User: What surface of this bacterial glutathione peroxidase does the small helical binder cover?

Target sequence: MESMTVYDFKVKTTDGSEKALAEYKGQVLLIVNTATGCGFTPQYEGLQNLYEQYQAQGFEVLDFPCNQFGHQAPGSNEEVADFCQLKYHTTFQTFAKIDVNGENEDPLYSYLKSAQGGLLNKAVKWNFTKFLVDREGNVIKRYASQTKPEEIAKDIEAQL

Starting binder sequence: QLSDEEQIERGRRVLEDAFRRGASPVDAMRIWLRDQGFNPEDYDDDDLLMAFLDLPSFYAYVAQ

Co-folded model of the target and the binder:
């Protein structure tokens, strides 16, 4: 009998098919809620740089577009994914848009928020909030939107 | 229910009205958060400044 990890969850890809996070077992994960119209969109470049630097050592970026913070991720799931690939040349996985807070929040995000510890209210605050997950699927750290991807590199390395 | 464009316009009007009434940037962002269904008490000053740097610029851009 195992405690809950991110591997207990499934999410949707942009074509509507389901993907189990258990498929990422053994990898360090950075899970990020994103938006295409946000002033933080330059962070896509930093996320891609982390992915390129660490992917061969077992690192993945999981990108979850979210429209809840000012409706800054408009358009279809395909249009959002195309934006990331065309403008920022991202090669990491972008998933279907989800809700990260509220009545209809995705169960993955309910888990991520609860797993952090420390604060009473753990709502995601804005676009580009990040969660670092170790190779065993445990959430080990949360980063605010203002934390740039390059600032996370040492924490990623510690888990590789 | 409301389209993304309608929700964006609603949020812009809320923020503009707060500034028109003399709210500081921090207070205007608290008003906007409450209107959007967030709890402003979950946001510290750095969170509010982050939102202020992002959201008003976004609204000015889309209003053109």
């Amino acid at each position: 009998m195992e405690s809950m990890t991110v591997y207990d969850f499934k999410v949707k890809t942009t074509d509507g098919s389901e993907k189990a996070l258990a498929e990422y077992k053994g990898q360090v994960l950075l899970i990020v809620n994103t938006a295409t119209g946000c002033g933080f969109t330059p962070q896509y470049e930093g996320l891609q740089n982390l992915y390129e630097q660490y992917q061969a050592q077992g690192f993945e970026v999981l990108d979850f577009p979210c429209n809840q913070f000012g409706h800054q991720a408009p358009g279809s799931n395909e249009e959002v994914a195309d934006f990331c690939q065309l403008k920022y040349h991202t090669t990491f996985q972008t998933f279907a848009k989800i809700d990260v807070n509220g009545e209809n929040e995705d169960p993955l995000y309910s888990y991520l928020k609860s797993a952090q510890g420390g604060l009473l209210n753990k709502a995601v605050k804005w676009n580009f909030t990040k969660f670092l997950v170790d190779r065993e699927g445990n959430v080990i750290k949360r980063y605010a939107s203002q934390t740039k991807p390059e600032e996370i590199a040492k924490d990623i390395e510690a888990q590789l | 229910q409301l389209s993304d464009e309608e929700q964006i316009e609603r949020g812009r009007r809320v923020l503009e009205d707060a500034f028109r009434r003399g709210a500081s940037p921090v207070d205007a962002m608290r008003i906007w958060l409450r209107d959007q269904g967030f709890n402003p008490e979950d946001y510290d000053d750095d969170d509010l400044l982050m939102a202020f740097l992002d959201l008003p610029s976004f609204y000015a851009y889309v209003a053109q």

Advisor: It covers mostly loops: the target's Gly37 to Gly39 with the adjoining helical Phe40, much of Asn67 to Pro74, Lys125 and Trp126, and Ser145 and Gln146. The binder's first helix lies against target His71, while its third runs across target Trp126. All structures and binding effects described here come from computational prediction, not measurement.

User: Taking that binder as the parent sequence, what does Tyr61Lys do?

Advisor: The mutant is predicted to bind better and becomes the parent sequence. Neither side chain at this third-helix position keeps a consistent contact with the target. Binder Phe38 newly touches target Gln68, but any benefit seems indirect.

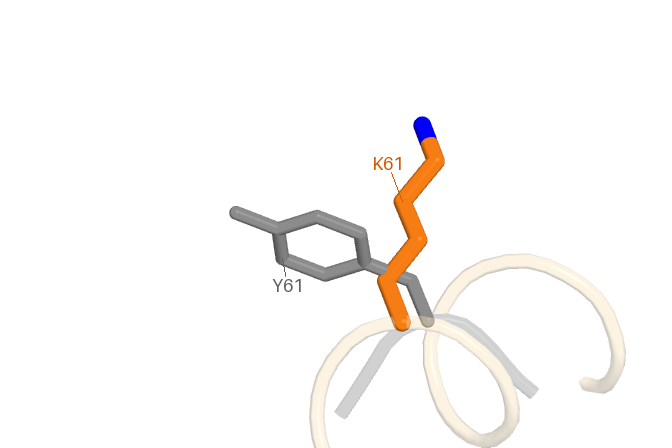
Tyr61Lys, with no target residue near enough to draw; close-ups show old side chains in gray, new ones in orange and target residues in blue. Only one of the repeated predictions is pictured each time, with dashes for its possible hydrogen bonds; a bond that most other predictions lack is treated as absent in the text.

User: And Ala51Gly, in the same helix?

Advisor: It is predicted to be tolerated, with no real change, so the parent stays. Alanine rests against target Trp126, whereas glycine hardly reaches it, suggesting that this methyl group contributes little.

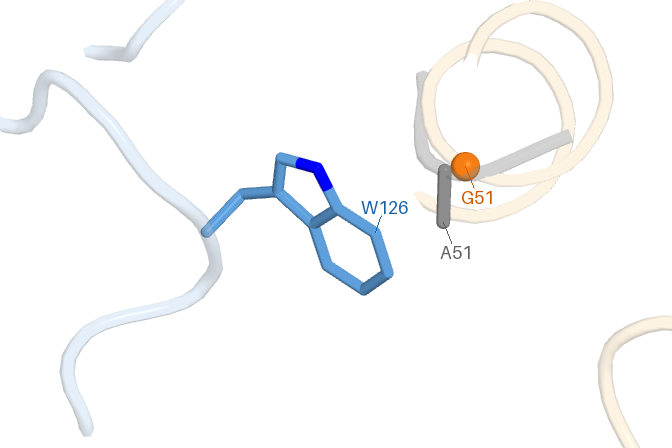
Ala51Gly beside target Trp126.

User: What about Gln7His in the first helix?

Advisor: This is computed to be neutral and is not adopted. Glutamine and histidine both lie against target His71, so the ring apparently adds little.

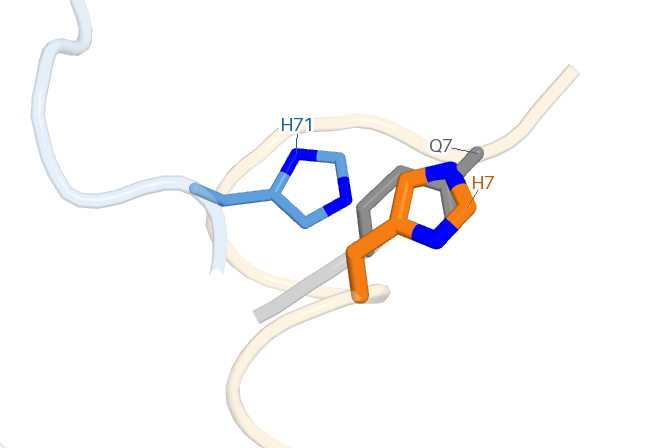
Gln7His beside target His71.

User: How does Asp47Ala fare?

Advisor: It is predicted to bind worse and is set aside. Asp47, in the third helix, forms a salt bridge with target Lys125. Alanine cannot pair with that positive charge, which may be why the mutant has no reliable modelled placement.

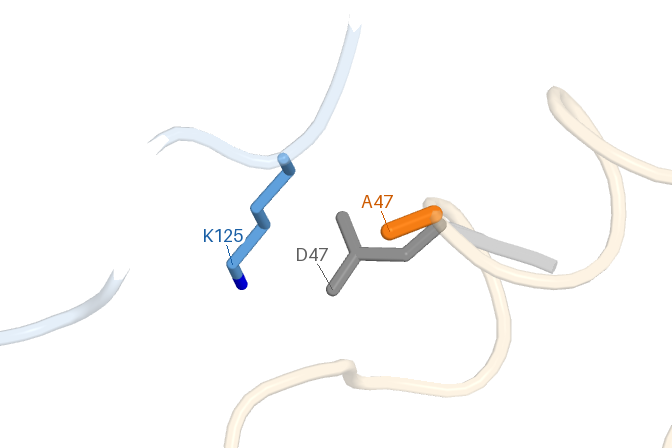
Asp47Ala beside target Lys125.

User: What happens with Asp54Phe?

Advisor: The substitution is predicted to be severely damaging and is dropped. From the third helix, Asp54 touches target Cys38 and hydrogen-bonds to Gln72, Trp126 and the Gly39 backbone. A bulky, nonpolar ring cannot replace those bonds, and the binder's position becomes uncertain.

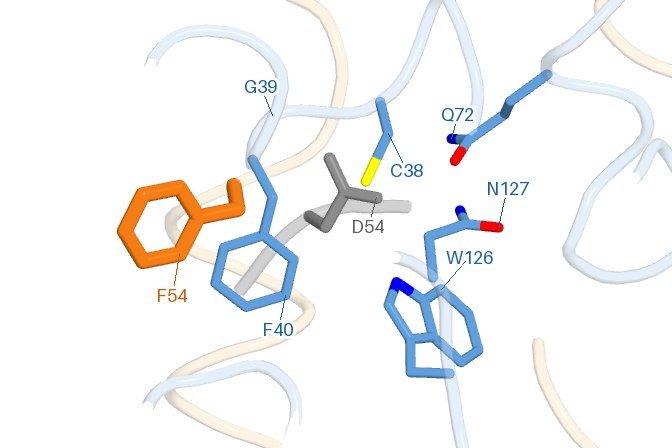
Asp54Phe among target Cys38, Gly39, Phe40, Gln72, Trp126 and Asn127.

User: And Asp42Ser, in the loop before that helix?

Advisor: The modelled interface deteriorates, so the parent stands. Serine preserves the backbone hydrogen bonds with target Asn121 and Lys125 but no longer nestles against Asn121, and binder Phe38 loses target Gln68. Aspartate's shape or charge may help seat this loop.

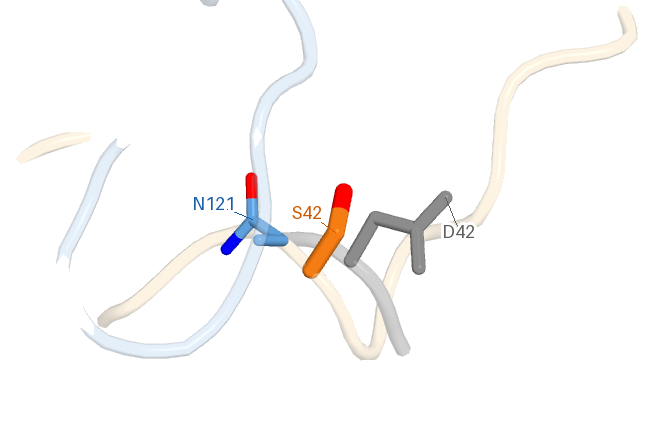
Asp42Ser beside target Asn121.

User: What about Asp42Ser+Tyr43Leu+Phe58Leu?

Advisor: This mutant is predicted to bind far more weakly and is discarded. In the parent, binder Tyr43 lies along target Lys125, and Phe58 covers target Gly37 and Gln72. The mutant cannot be placed with confidence. Asp42Ser alone costs less, so replacing the rings probably adds harm, though their shares cannot be separated.

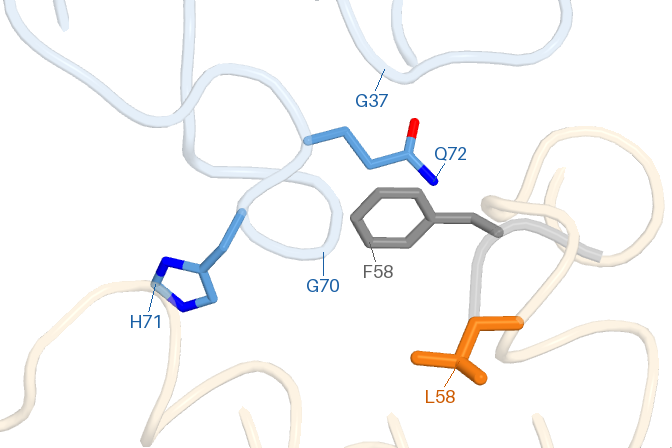
Phe58Leu near target Gly37, Gly70, His71 and Gln72, with the mutant laid onto the parent's pose.

User: What does Tyr43Ile do by itself?

Advisor: It is computed to be strongly unfavorable, leaving the parent in place. No dependable binding arrangement emerges. The flat tyrosine ring in this loop plausibly supports the long side chain of target Lys125 in a way that branched isoleucine cannot.

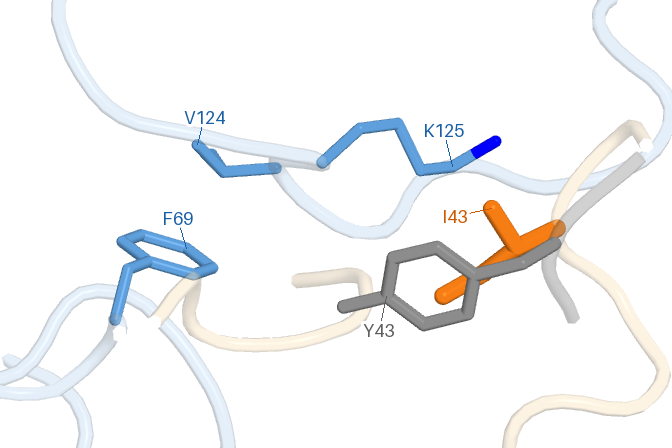
Tyr43Ile near target Phe69, Val124 and Lys125, with the mutant laid onto the parent's pose.

User: And Phe38Leu, in the same loop?

Advisor: The modelled interface improves, and this mutant becomes the parent sequence. Phenylalanine touches target Gln68 and Phe69, while leucine keeps only Phe69. A smaller hydrophobic group may fit more comfortably, although the contacts alone do not explain the gain.

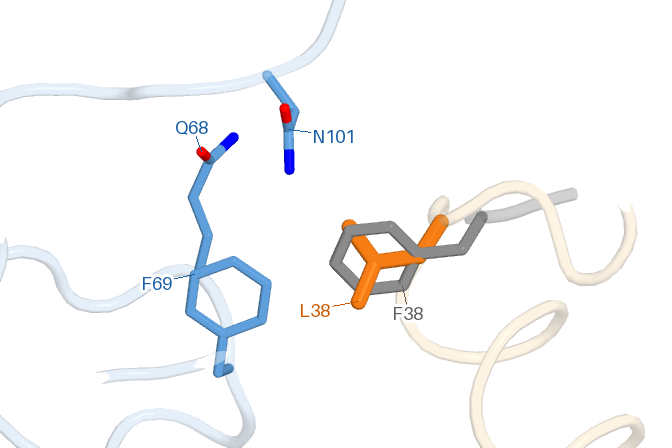
Phe38Leu near target Gln68, Phe69 and Asn101.

User: How about Asp47Phe?

Advisor: Weaker binding is predicted, so Asp47 stays. The ring reaches target Trp126 and Gln146, but the salt bridge to Lys125 disappears, and binder Met50 and Ala51 lose their contact with Trp126. As with alanine, the missing charge is a likely cause.

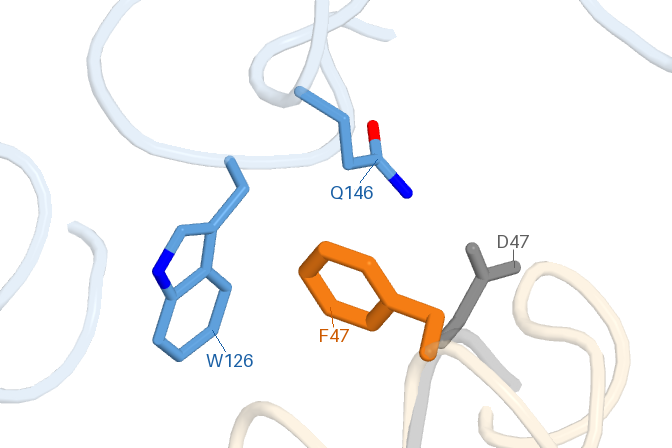
Asp47Phe near target Trp126 and Gln146, with the parent binder laid onto the mutant's pose.

User: What comes of Leu38Phe+Ala51Leu+Leu55Gln?

Advisor: The combination is predicted to be highly damaging and is not kept. In the parent, Leu38 meets target Phe69, Ala51 meets Trp126, and Leu55 grazes Gln72 and Trp126. The mutant finds no convincing placement. Phe38 is compatible with docking in earlier parents, so crowding at position 51 or polarity at 55 is the likelier cause.

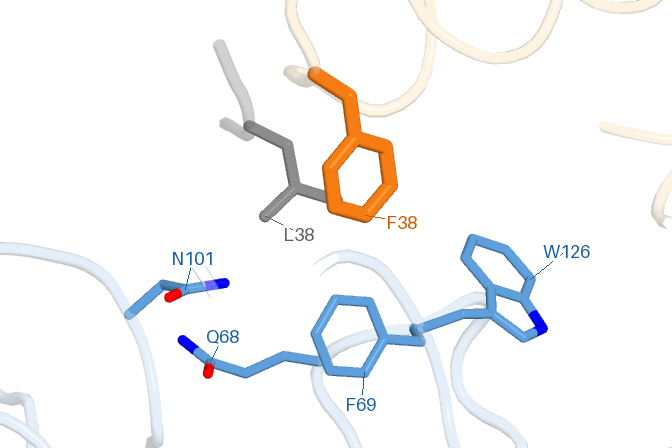
Leu38Phe near target Gln68, Phe69, Asn101 and Trp126.

User: And Phe58Val, in the third helix?

Advisor: It is computed to be unfavorable, so Phe58 remains. Valine still touches target Gln72 but seems too short to cover Gly37. Binder Asp54 also loses its hydrogen bond to Gln72, and binder Asp4 trades a bond to the target's Gly75 backbone for one to His71.

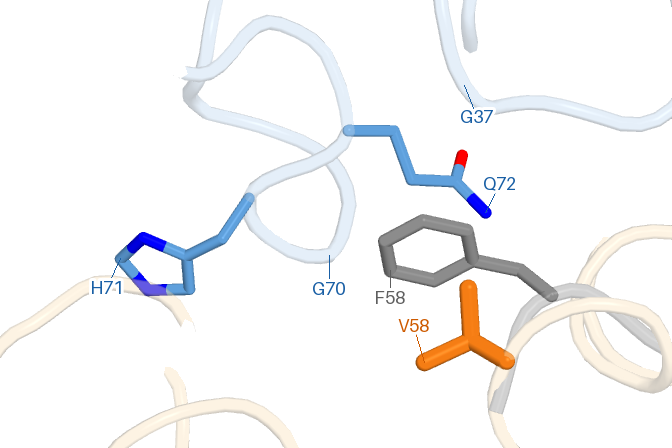
Phe58Val near target Gly37, Gly70, His71 and Gln72.

User: What does Glu5Ala change?

Advisor: Predicted binding is essentially unchanged, and the parent is retained. Neither residue at this first-helix position engages the target consistently.

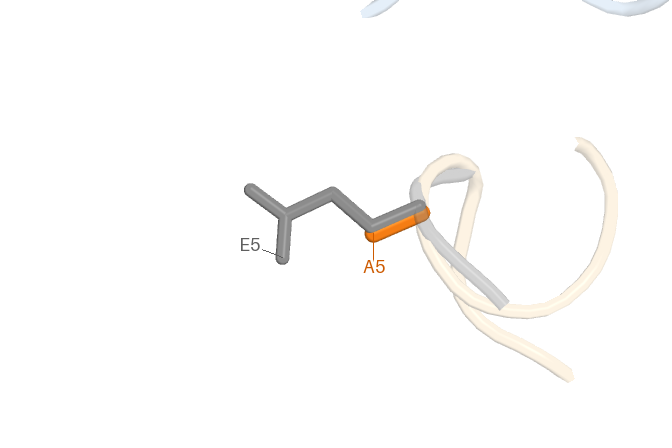
Glu5Ala, with no target residue near enough to draw.

User: And Leu15Phe, further along that helix?

Advisor: This mutant is predicted to bind much more tightly and becomes the parent sequence. Neither leucine nor phenylalanine makes lasting contact with the target, though binder Met50 gains a contact with target Ser145. The larger ring might adjust how the binder's helices fit together, but the contacts leave so large a gain unexplained.

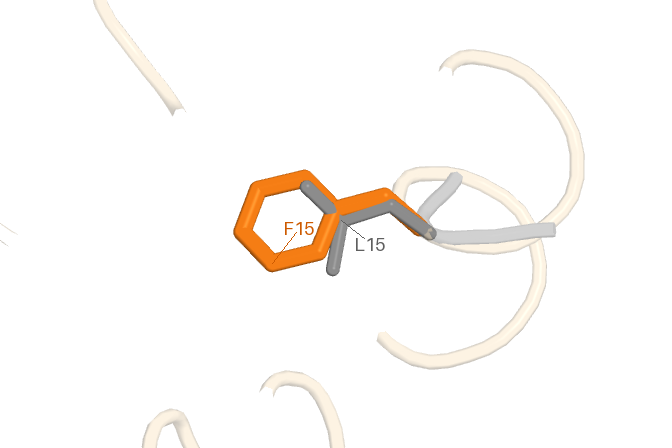
Leu15Phe, with no target residue near enough to draw.

User: What is the effect of Asp42Tyr?

Advisor: The modelled interface deteriorates sharply, so Asp42 is kept. Tyrosine touches target Asn121 and Ala123, and the backbone hydrogen bond moves from Lys125 to Asn121. Binder Gln36 gains a bond to target His71, but binder Ile8, Leu38 and Met50 lose His71, Phe69 and Lys125, respectively. The ring appears to shift the binder, and with serine also unfavorable, size alone is probably not the issue.

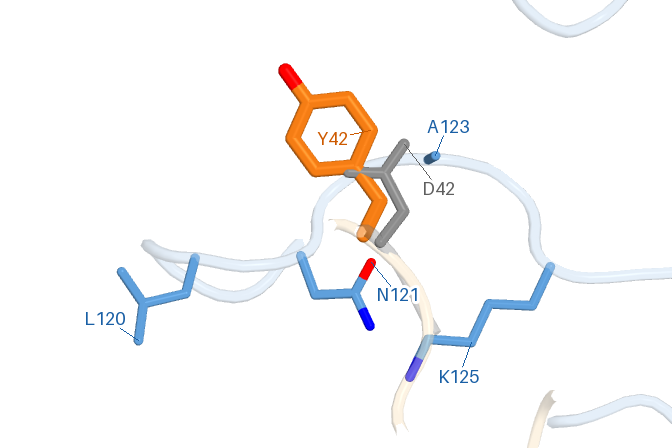
Asp42Tyr near target Leu120, Asn121, Ala123 and Lys125.

User: How does Gln7His+Pro56Val+Ser57Gly fare?

Advisor: The set is predicted to be advantageous, and all of it enters the parent sequence. His7 lies against target His71, as glutamine does, while positions 56 and 57 make no regular target contact before or after. Binder Met50 loses target Lys125, and Leu55 loses Trp126. Gln7His alone is neutral in an earlier parent, so reshaping the third helix may matter, but no single substitution can take the credit.

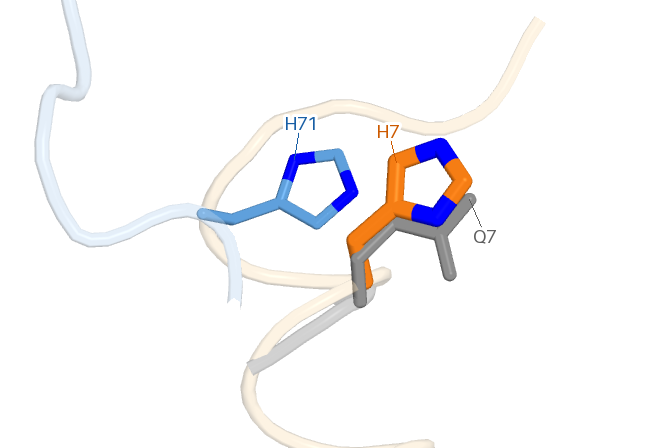
Gln7His beside target His71.

User: What about Ile8Leu+Asp47Thr+Lys61Gln?

Advisor: Far worse binding is predicted, and the parent holds. Leucine only skims target His71, where Ile8 sits snugly, and threonine gives up the salt bridge to target Lys125. Position 61 brushes target Gly37 either way. The lost charge fits the other Asp47 mutants, though its share here is unknown.

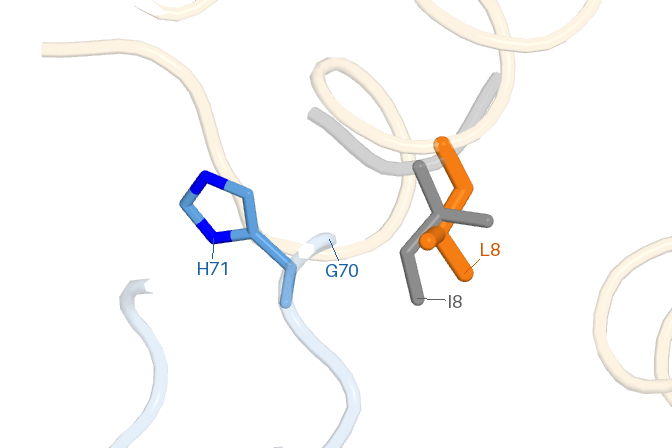
Ile8Leu near target Gly70 and His71.

User: And Ile8Val+Leu55Ala+Phe58Leu?

Advisor: This is computed to be very unfavorable and is not carried forward. Every side chain shrinks: Val8 scarcely reaches target His71, Ala55 loses a faint contact with Gln72, and Leu58 keeps Gln72 but uncovers Gly37. Thinner packing at several sites plausibly adds up.

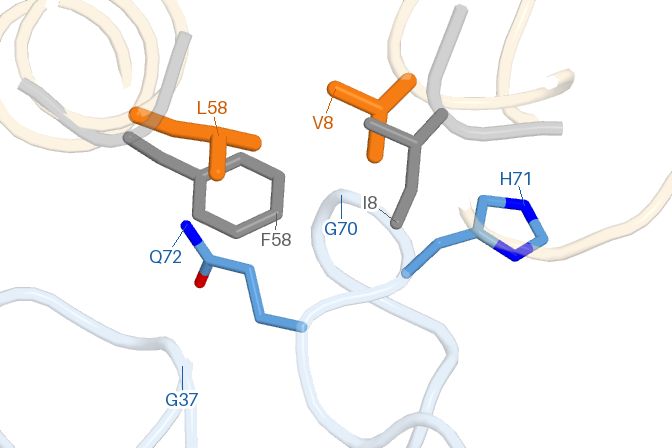
Phe58Leu and Ile8Val near target Gly37, Gly70, His71 and Gln72.

User: What does His7Asn do?

Advisor: It is predicted to be tolerated without a gain, so His7 stays. Asparagine also rests against target His71, and although binder Asp4 loses its hydrogen bond to that residue, the net effect is negligible.

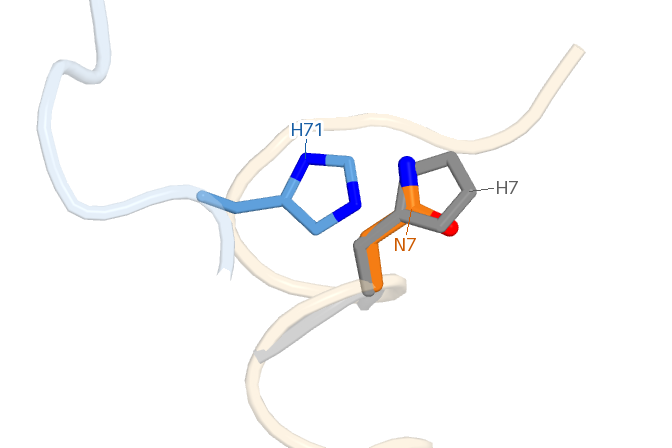
His7Asn beside target His71.

User: Which design comes out best overall?

Advisor: The one carrying Gln7His+Leu15Phe+Phe38Leu+Pro56Val+Ser57Gly+Tyr61Lys is predicted to bind far better than the starting binder, with a confidently modelled interface.

Its sequence is: QLSDEEHIERGRRVFEDAFRRGASPVDAMRIWLRDQGLNPEDYDDDDLLMAFLDLVGFYAKVAQ

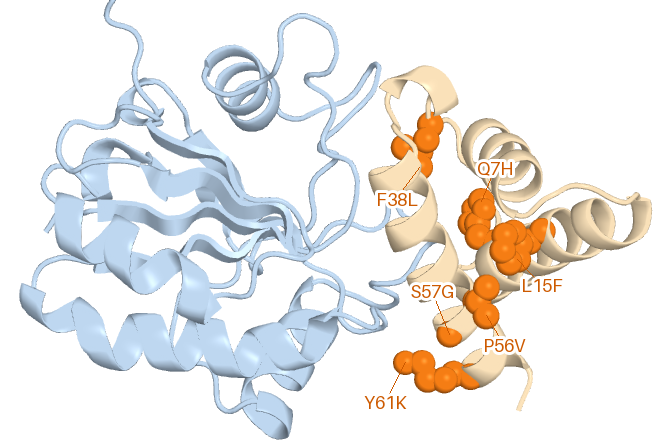
The final complex, with the target pale blue, the binder pale orange and side chains that differ from the start as orange spheres.

User: So what does this target want from a binder?

Advisor: The predictions favor aspartate at binder position 54, hydrogen-bonding to target Gly39, Gln72 and Trp126. Around target Lys125, they favor a negative charge at 47, tyrosine at 43 and aspartate at 42. Phenylalanine at 58 suits target Gly37 and Gln72, while leucine at 38 suits Phe69.

Target His71 accepts several polar side chains at position 7 and seems to prefer isoleucine at 8, though that position changes only in combinations. Binder Asp4, Trp32 and Met50 also contact the target, but their replacement is untested. Away from direct contact, the predictions favor phenylalanine at 15 and lysine at 61.

They argue against putting aromatic rings in place of the aspartates at 42, 47 and 54, removing the charge at 47, or exchanging the rings at 43 and 58 for smaller aliphatic side chains.